The target was the Mlp-like protein of Thalictrum thalictroides: MAAAESNKLDIATDVKCPPHKFYEMLKYTLHHLPLAFPETFKTTEILEGDGESVGTIRLWTYVLPGTTEVLSCKEKVEVIDDENMWIVCKVLEGDLLDQYQHFQIKIHVIPQNEGCSVKWTVEYGKCSEGISDPHHYLDLFVMNNNKLDAYIASKA

The starting design was a helical minibinder of 89 residues: MSDKEEAATLERRISNEEEYYDDFRDSKKNGDLDRENAKNMAKFALKELRRIKKELKNSSFKDTPEGKKLYKRVKKLIKLWEKIYKKLN

This is the structural model for those sequences.
Amino acid sequence: MAAAESNKLDIATDVKCPPHKFYEMLKYTLHHLPLAFPETFKTTEILEGDGESVGTIRLWTYVLPGTTEVLSCKEKVEVIDDENMWIVCKVLEGDLLDQYQHFQIKIHVIPQNEGCSVKWTVEYGKCSEGISDPHHYLDLFVMNNNKLDAYIASKA
Amino acid sequence: MSDKEEAATLERRISNEEEYYDDFRDSKKNGDLDRENAKNMAKFALKELRRIKKELKNSSFKDTPEGKKLYKRVKKLIKLWEKIYKKLN
Repeated sequence: MAAAESNKLDIATDVKCPPHKFYEMLKYTLHHLPLAFPETFKTTEILEGDGESVGTIRLWTYVLPGTTEVLSCKEKVEVIDDENMWIVCKVLEGDLLDQYQHFQIKIHVIPQNEGCSVKWTVEYGKCSEGISDPHHYLDLFVMNNNKLDAYIASKA
Repeated sequence: MSDKEEAATLERRISNEEEYYDDFRDSKKNGDLDRENAKNMAKFALKELRRIKKELKNSSFKDTPEGKKLYKRVKKLIKLWEKIYKKLN
């Protein structure tokens, strides 16, 4: 029973962007991701909330790297910690819940001497023993970090 | 949330949408967006702007000078995106 809650994976990418700029992108303008990364993120819609606060619900449509199938995901912002610069989102509905009983994403912007490290942590449960760990989503998160870093740089 | 805080939040959201529009125009000019992606972006930008417009109309500060300025900004963005959406359809 508790084994599903203990399933965690993480990955981090060093990016050039100042930590507060990257964090502000995640908090205020994440719906710009289809513009920053259009080959993967097709649509973003705010279904509930103001897009900046705990309780915001977003609907995404996207294509995983190396695939052609359009997927959807509805997620809710559960935690915003401005002091530590991390955000937690929980998947409420979506194609990935065919494989995972629950799926929660934490994004942590960690200041460095130059730029920041952006760490994505997934806490998840598998629907069955045969389900693979979500490494394909970790790959997506690395690409997200790099695409957002480039997008923020292009506006400077 | 106080009127001052709500107004600041709406102002930030409108500013972010103005920036999104500018970035969209740059990406489209550079040939970085296909027609289907551009159409979807316009559709959902309009949905968000109409939500902001409704929130502003329902606010307690809609008739203040600040509220009227915000309302004009969101109406301008809606017109810009409506023109794009029509052209893509």

The site ran from a helical patch on the target (Tyr28 to Leu35) across a strand (Lys42 to Ile46) to an acidic loop (Gly49 to Glu52), with Tyr151 and Lys155 on one flank. The binder's first two helices covered it, setting Tyr20, Phe24, Leu33 and Met41 around target Leu35, with salt bridges farther out. All structures and binding outcomes described here came from prediction, and none was measured.

## Round 1: Arg51

R51S was predicted to bind worse than the starting design, which remained the reference. Binder Arg51, on helix 2, had hydrogen-bonded to the backbone of target Gly49. Serine is probably too short to reach that loop, although the variant could not be placed reliably.

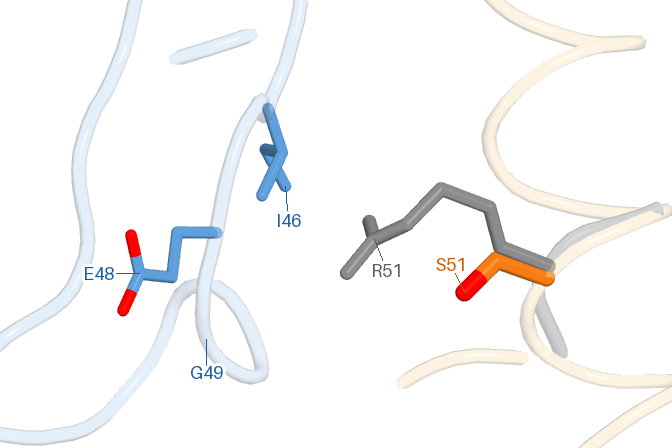
R51S overlaid on the earlier pose near target Ile46, Glu48 and Gly49, with the old side chain gray, the new one orange and target residues blue. Here and below, any dashes link polar atoms that lie close in one sampled model; only those that persist from model to model count as bonds in the text.

## Round 2: Arg12

With R12I, computed binding went down. Arg12, on binder helix 1, had lain against target Tyr28 and formed a salt bridge with Glu52. Isoleucine cannot pair with an acid, a plausible cause, though its own contacts were uncertain.

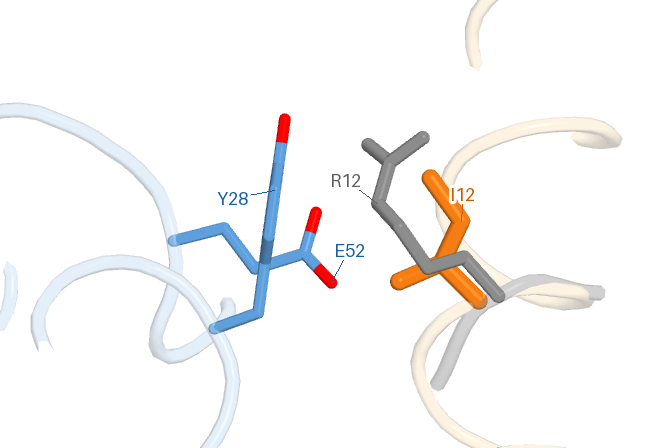
R12I overlaid on the earlier pose, beside target Tyr28 and Glu52.

## Round 3: Asp23 and Asp32

D23Q+D32S decreased predicted affinity. Binder Asp23 had made a hydrogen bond to target Tyr151 and a salt bridge to Lys155, whereas Asp32, in a binder loop, only grazed target Pro38. Asp23 looked the likelier loss, but the substitutions came together and left no dependable pose.

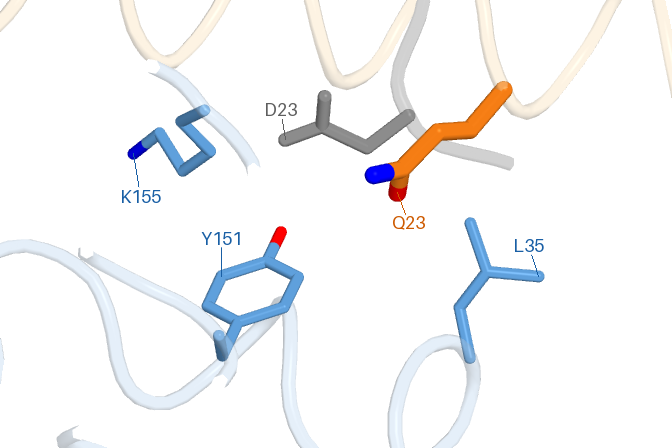
D23Q with target Leu35, Tyr151 and Lys155.

## Round 4: Met41

M41A was less likely to bind, by the model. Met41 had reached from binder helix 2 onto target Pro34 and Leu35. Alanine would presumably leave that nonpolar patch poorly covered, but the modelled complex was too uncertain to show it.

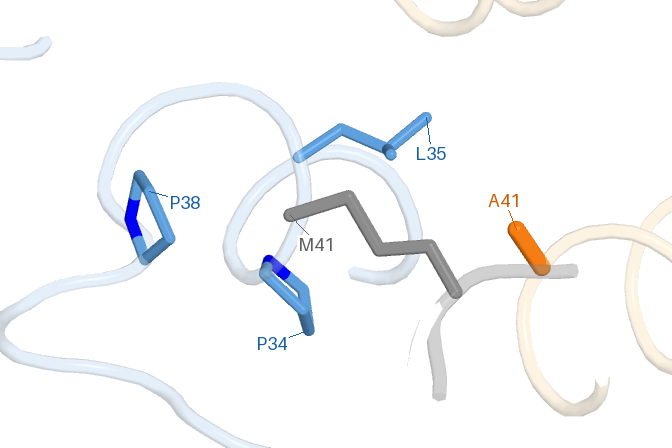
M41A with target Pro34, Leu35 and Pro38.

## Round 5: Tyr20

Y20F increased predicted affinity greatly and became the reference. Both rings rested on target His32 and Leu35 from helix 1, while binder Phe24 eased away from Leu35. Only a hydroxyl was removed, so a reasonable inference is that this polar group was costly to bury, while the ring itself suited the patch.

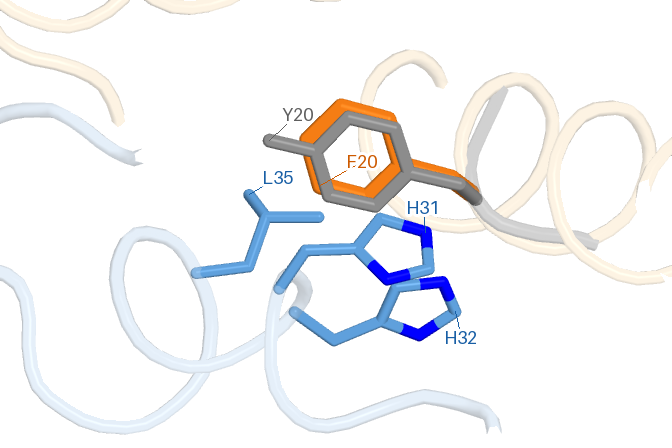
Y20F with target His31, His32 and Leu35.

## Round 6: Glu48

E48M left computed binding about level and was not kept. Binder Glu48 had merely brushed target Ile46, whereas methionine met Tyr28, His31 and Gly51. The pose shifted too: binder Arg12 left target Tyr28 and Glu52 for Glu24, and binder Arg13 took over its former partners. Gains and losses may have cancelled.

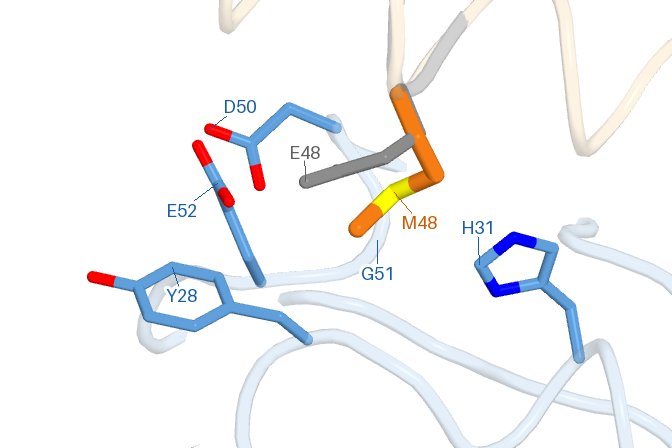
E48M with target Tyr28, His31 and Asp50 to Glu52, the old binder overlaid on the new pose.

## Round 7: Leu33

L33H was expected to reduce affinity, and leucine stayed. In the reference, this binder loop residue only skimmed target Leu35, and histidine made fuller contact. Closer need not mean better: a polar ring may be a poor neighbor for a leucine.

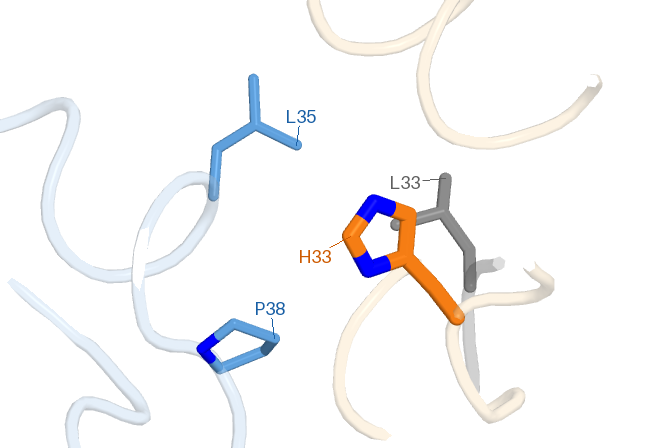
L33H with target Leu35 and Pro38.

## Round 8: Phe24

Computed binding fell sharply with F24Y. Binder Phe24 had only marginal contact with target Leu35, and the variant had no trustworthy pose, so contacts did not explain the drop. Perhaps the added hydroxyl disturbed the binder's own packing.

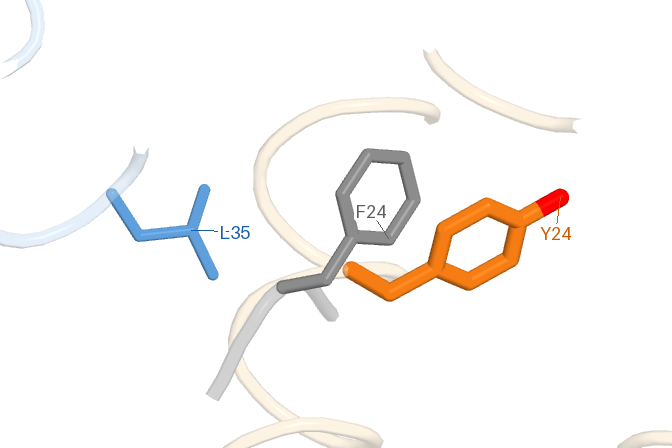
F24Y beside target Leu35.

## Round 9: Phe44

F44Q was predicted to bind better and joined Y20F in the reference. Phe44, on binder helix 2, had lain over target Thr43 and Glu45. Glutamine instead contacted target His31 and Ile46 and hydrogen-bonded to Arg58 and the backbone of Thr44. An amide probably suited this polar strand, whose backbone offers partners that a phenyl ring cannot satisfy.

The binder also moved. Its Thr9 gained a hydrogen bond to target Glu24, and its Arg12 exchanged target Tyr28 and Glu52 for Lys21.

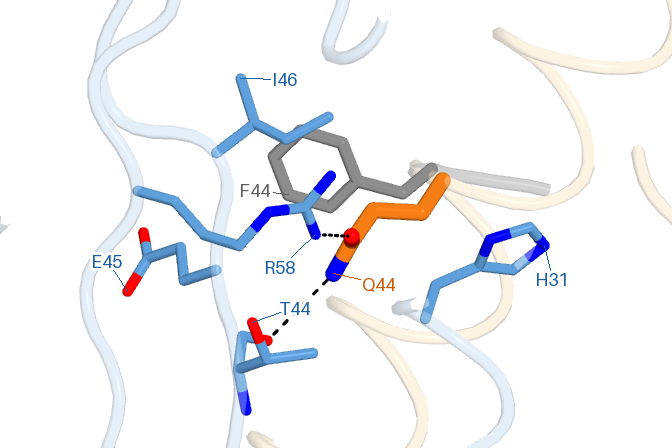
F44Q with target His31, Thr44 to Ile46 and Arg58, the old binder overlaid on the new pose.

## Round 10: Lys47 and Glu48

K47F+E48M raised predicted affinity by a large margin, and both were carried forward. Binder Lys47 had hydrogen-bonded to the backbone of target Gly49; phenylalanine lay against Ile46 and Asp50. Binder Glu48 had by then come to rest on target Tyr28 and His31, near the like charge of Glu52; methionine settled against His31, Ile46 and Gly51. Along the strand, binder Asn40 gained a hydrogen bond to the target's Thr44 backbone, and binder Lys43 a salt bridge to target Glu45.

Covering Ile46 and relieving repulsion could both have helped. E48M alone had been neutral, but with Phe44 still present, so neither substitution could take sole credit.

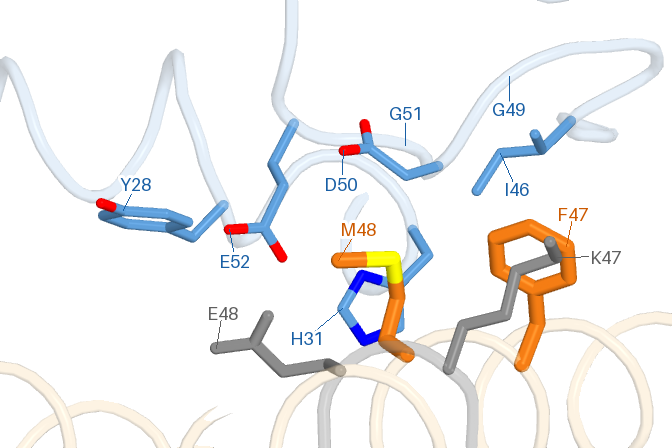
K47F+E48M with target Tyr28, His31, Ile46 and Gly49 to Glu52.

## Round 11: Phe20

F20V was predicted to bind far worse. Binder Phe20 had spanned target His32 and Leu35, whereas valine touched His31 and His32. New hydrogen bonds appeared elsewhere, but binder Glu17 lost its bond to target His32, and binder Met48 came off target Ile46. Taken with tyrosine, this suggested that the position needed both reach and a nonpolar tip.

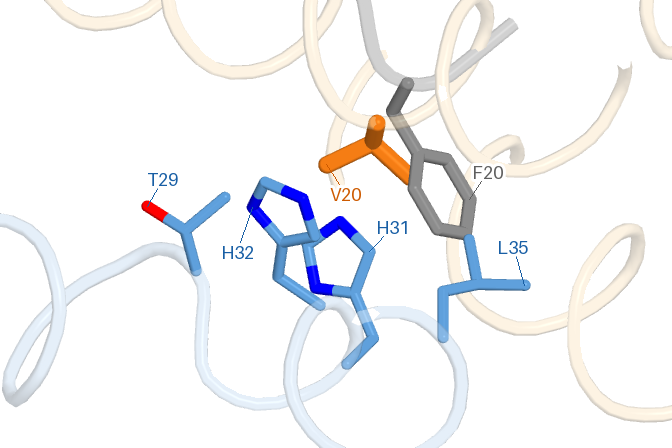
F20V with target Thr29, His31, His32 and Leu35.

## Round 12: Asn16

N16D made no real difference to predicted affinity, so the reference stood. Either side chain on binder helix 1 made only glancing contact with target Thr29 and His32, apparently too little for the charge to matter.

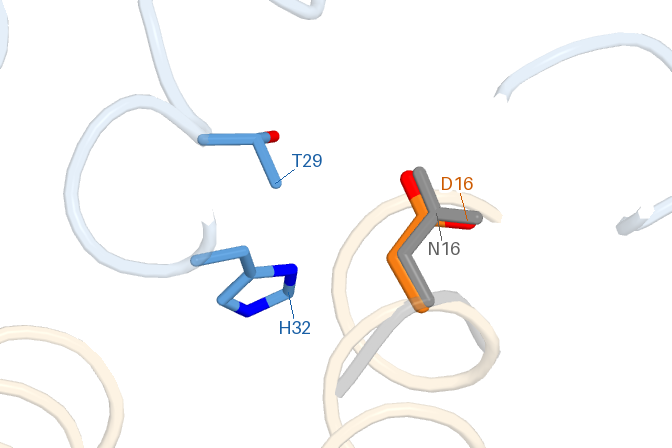
N16D with target Thr29 and His32.

## Round 13: Glu19

Computed binding held steady with E19S, which was not retained. The salt bridge from binder Glu19 to target Lys155 gave way to a serine hydrogen bond to the same lysine. Either polar partner seemed adequate.

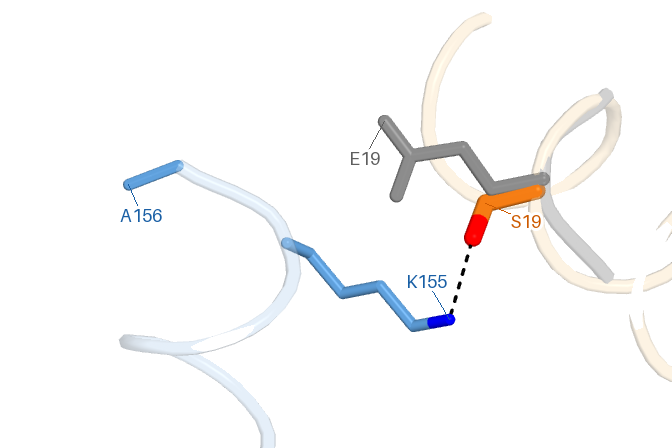
E19S with target Lys155 and Ala156.

## Round 14: Ser2

S2T was about as likely to bind as the reference, by the model, and was set aside. Neither residue, in the binder's N-terminal loop, made lasting contact with the target.

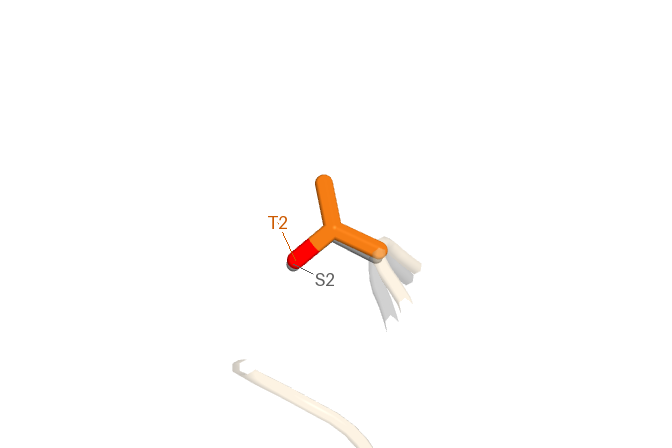
S2T, with no target residue near enough to draw.

## Round 15: Phe24

F24L decreased predicted affinity steeply. Leucine, like phenylalanine, scarcely reached target Leu35, yet binder helix 2 changed its contacts. Despite some gains, its Gln44 lost a hydrogen bond to the backbone of target Ile46, and its Met48 left target His31 and Ile46. Since tyrosine also fared badly, Phe24 may have braced the binder's helices in a way that neither a smaller nor a more polar residue could.

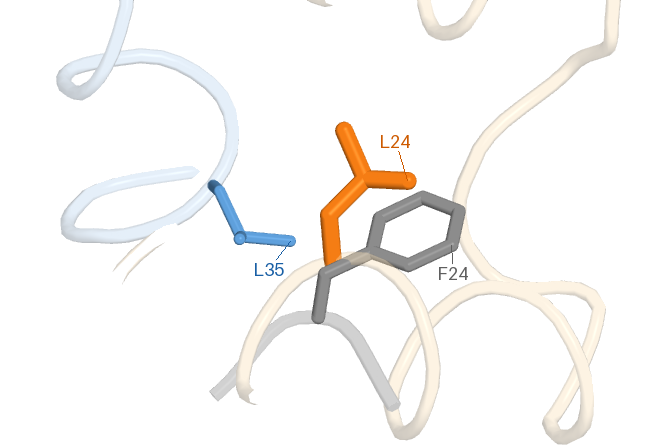
F24L beside target Leu35.

## Round 16: Lys75

K75R left predicted affinity essentially unchanged and was not adopted. It preserved a positive charge on binder helix 3, where neither residue consistently met the target.

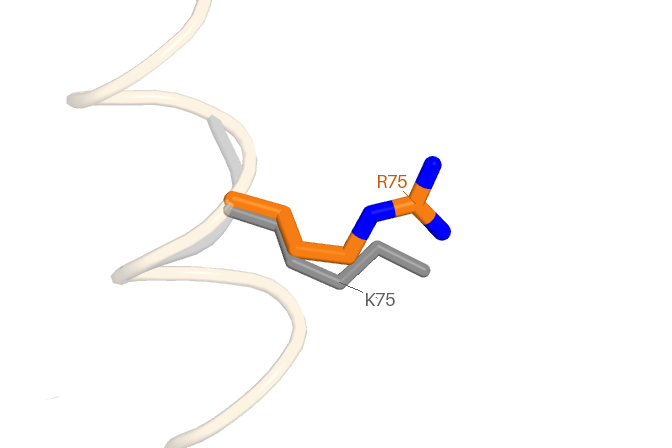
K75R, with no target residue close enough to show.

## Round 17: Leu80

L80K was expected to bind about as well as the reference, which stayed in place. Adding a charge here on binder helix 3 was a larger chemical change, but neither side chain engaged the target steadily.

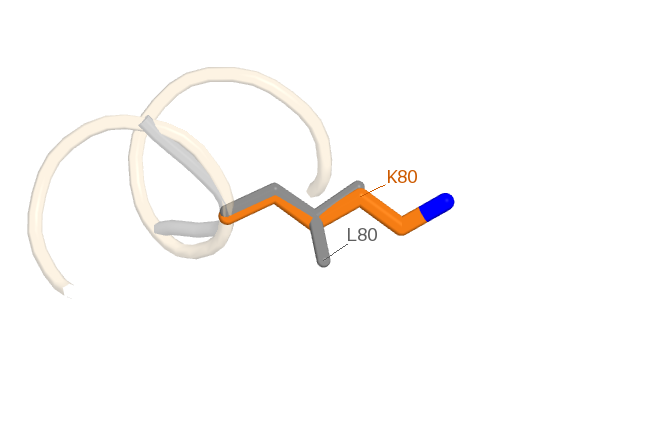
L80K, with no target residue within drawing range.

## The resulting design

The best design was Y20F+F44Q+K47F+E48M, predicted to bind far better than the start and with a confidently modelled interface: MSDKEEAATLERRISNEEEFYDDFRDSKKNGDLDRENAKNMAKQALFMLRRIKKELKNSSFKDTPEGKKLYKRVKKLIKLWEKIYKKLN

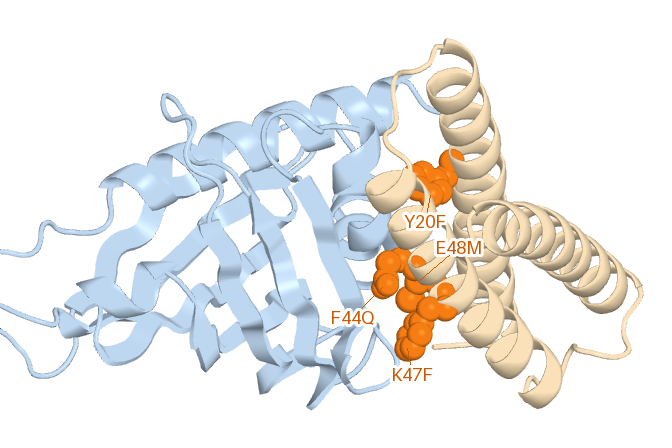
The final complex, with the target pale blue, the binder pale orange and the side chains of Y20F+F44Q+K47F+E48M as orange spheres.

## What this target wants

On the target's helical patch, the predictions favored large nonpolar side chains: binder Phe20 over His32 and Leu35, and binder Met41 over Pro34 and Leu35. Along the target strand they favored polar partners, with binder Asn40 and Gln44 bonding to the backbone and binder Lys43 pairing with target Glu45. Binder Phe47 and Met48, favored as a pair, closed around target Ile46.

Polar contacts completed the final interface. Binder Arg12 and Arg13 paired with target Glu24 and Glu52, binder Arg51 lay against target Asp50, and binder Glu17 bonded to target His31 and His32. Binder positions 2, 16, 19, 75 and 80 tolerated the substitutions tried.

Within the binder, the predictions argued against tyrosine or smaller side chains at 20 and 24, even though Phe24 hardly met the target. In the earlier designs, they also disfavored trimming Met41, placing histidine at 33, removing Asp23 and Asp32 together, and exchanging Arg12 or Arg51 for the shorter, neutral residues tried.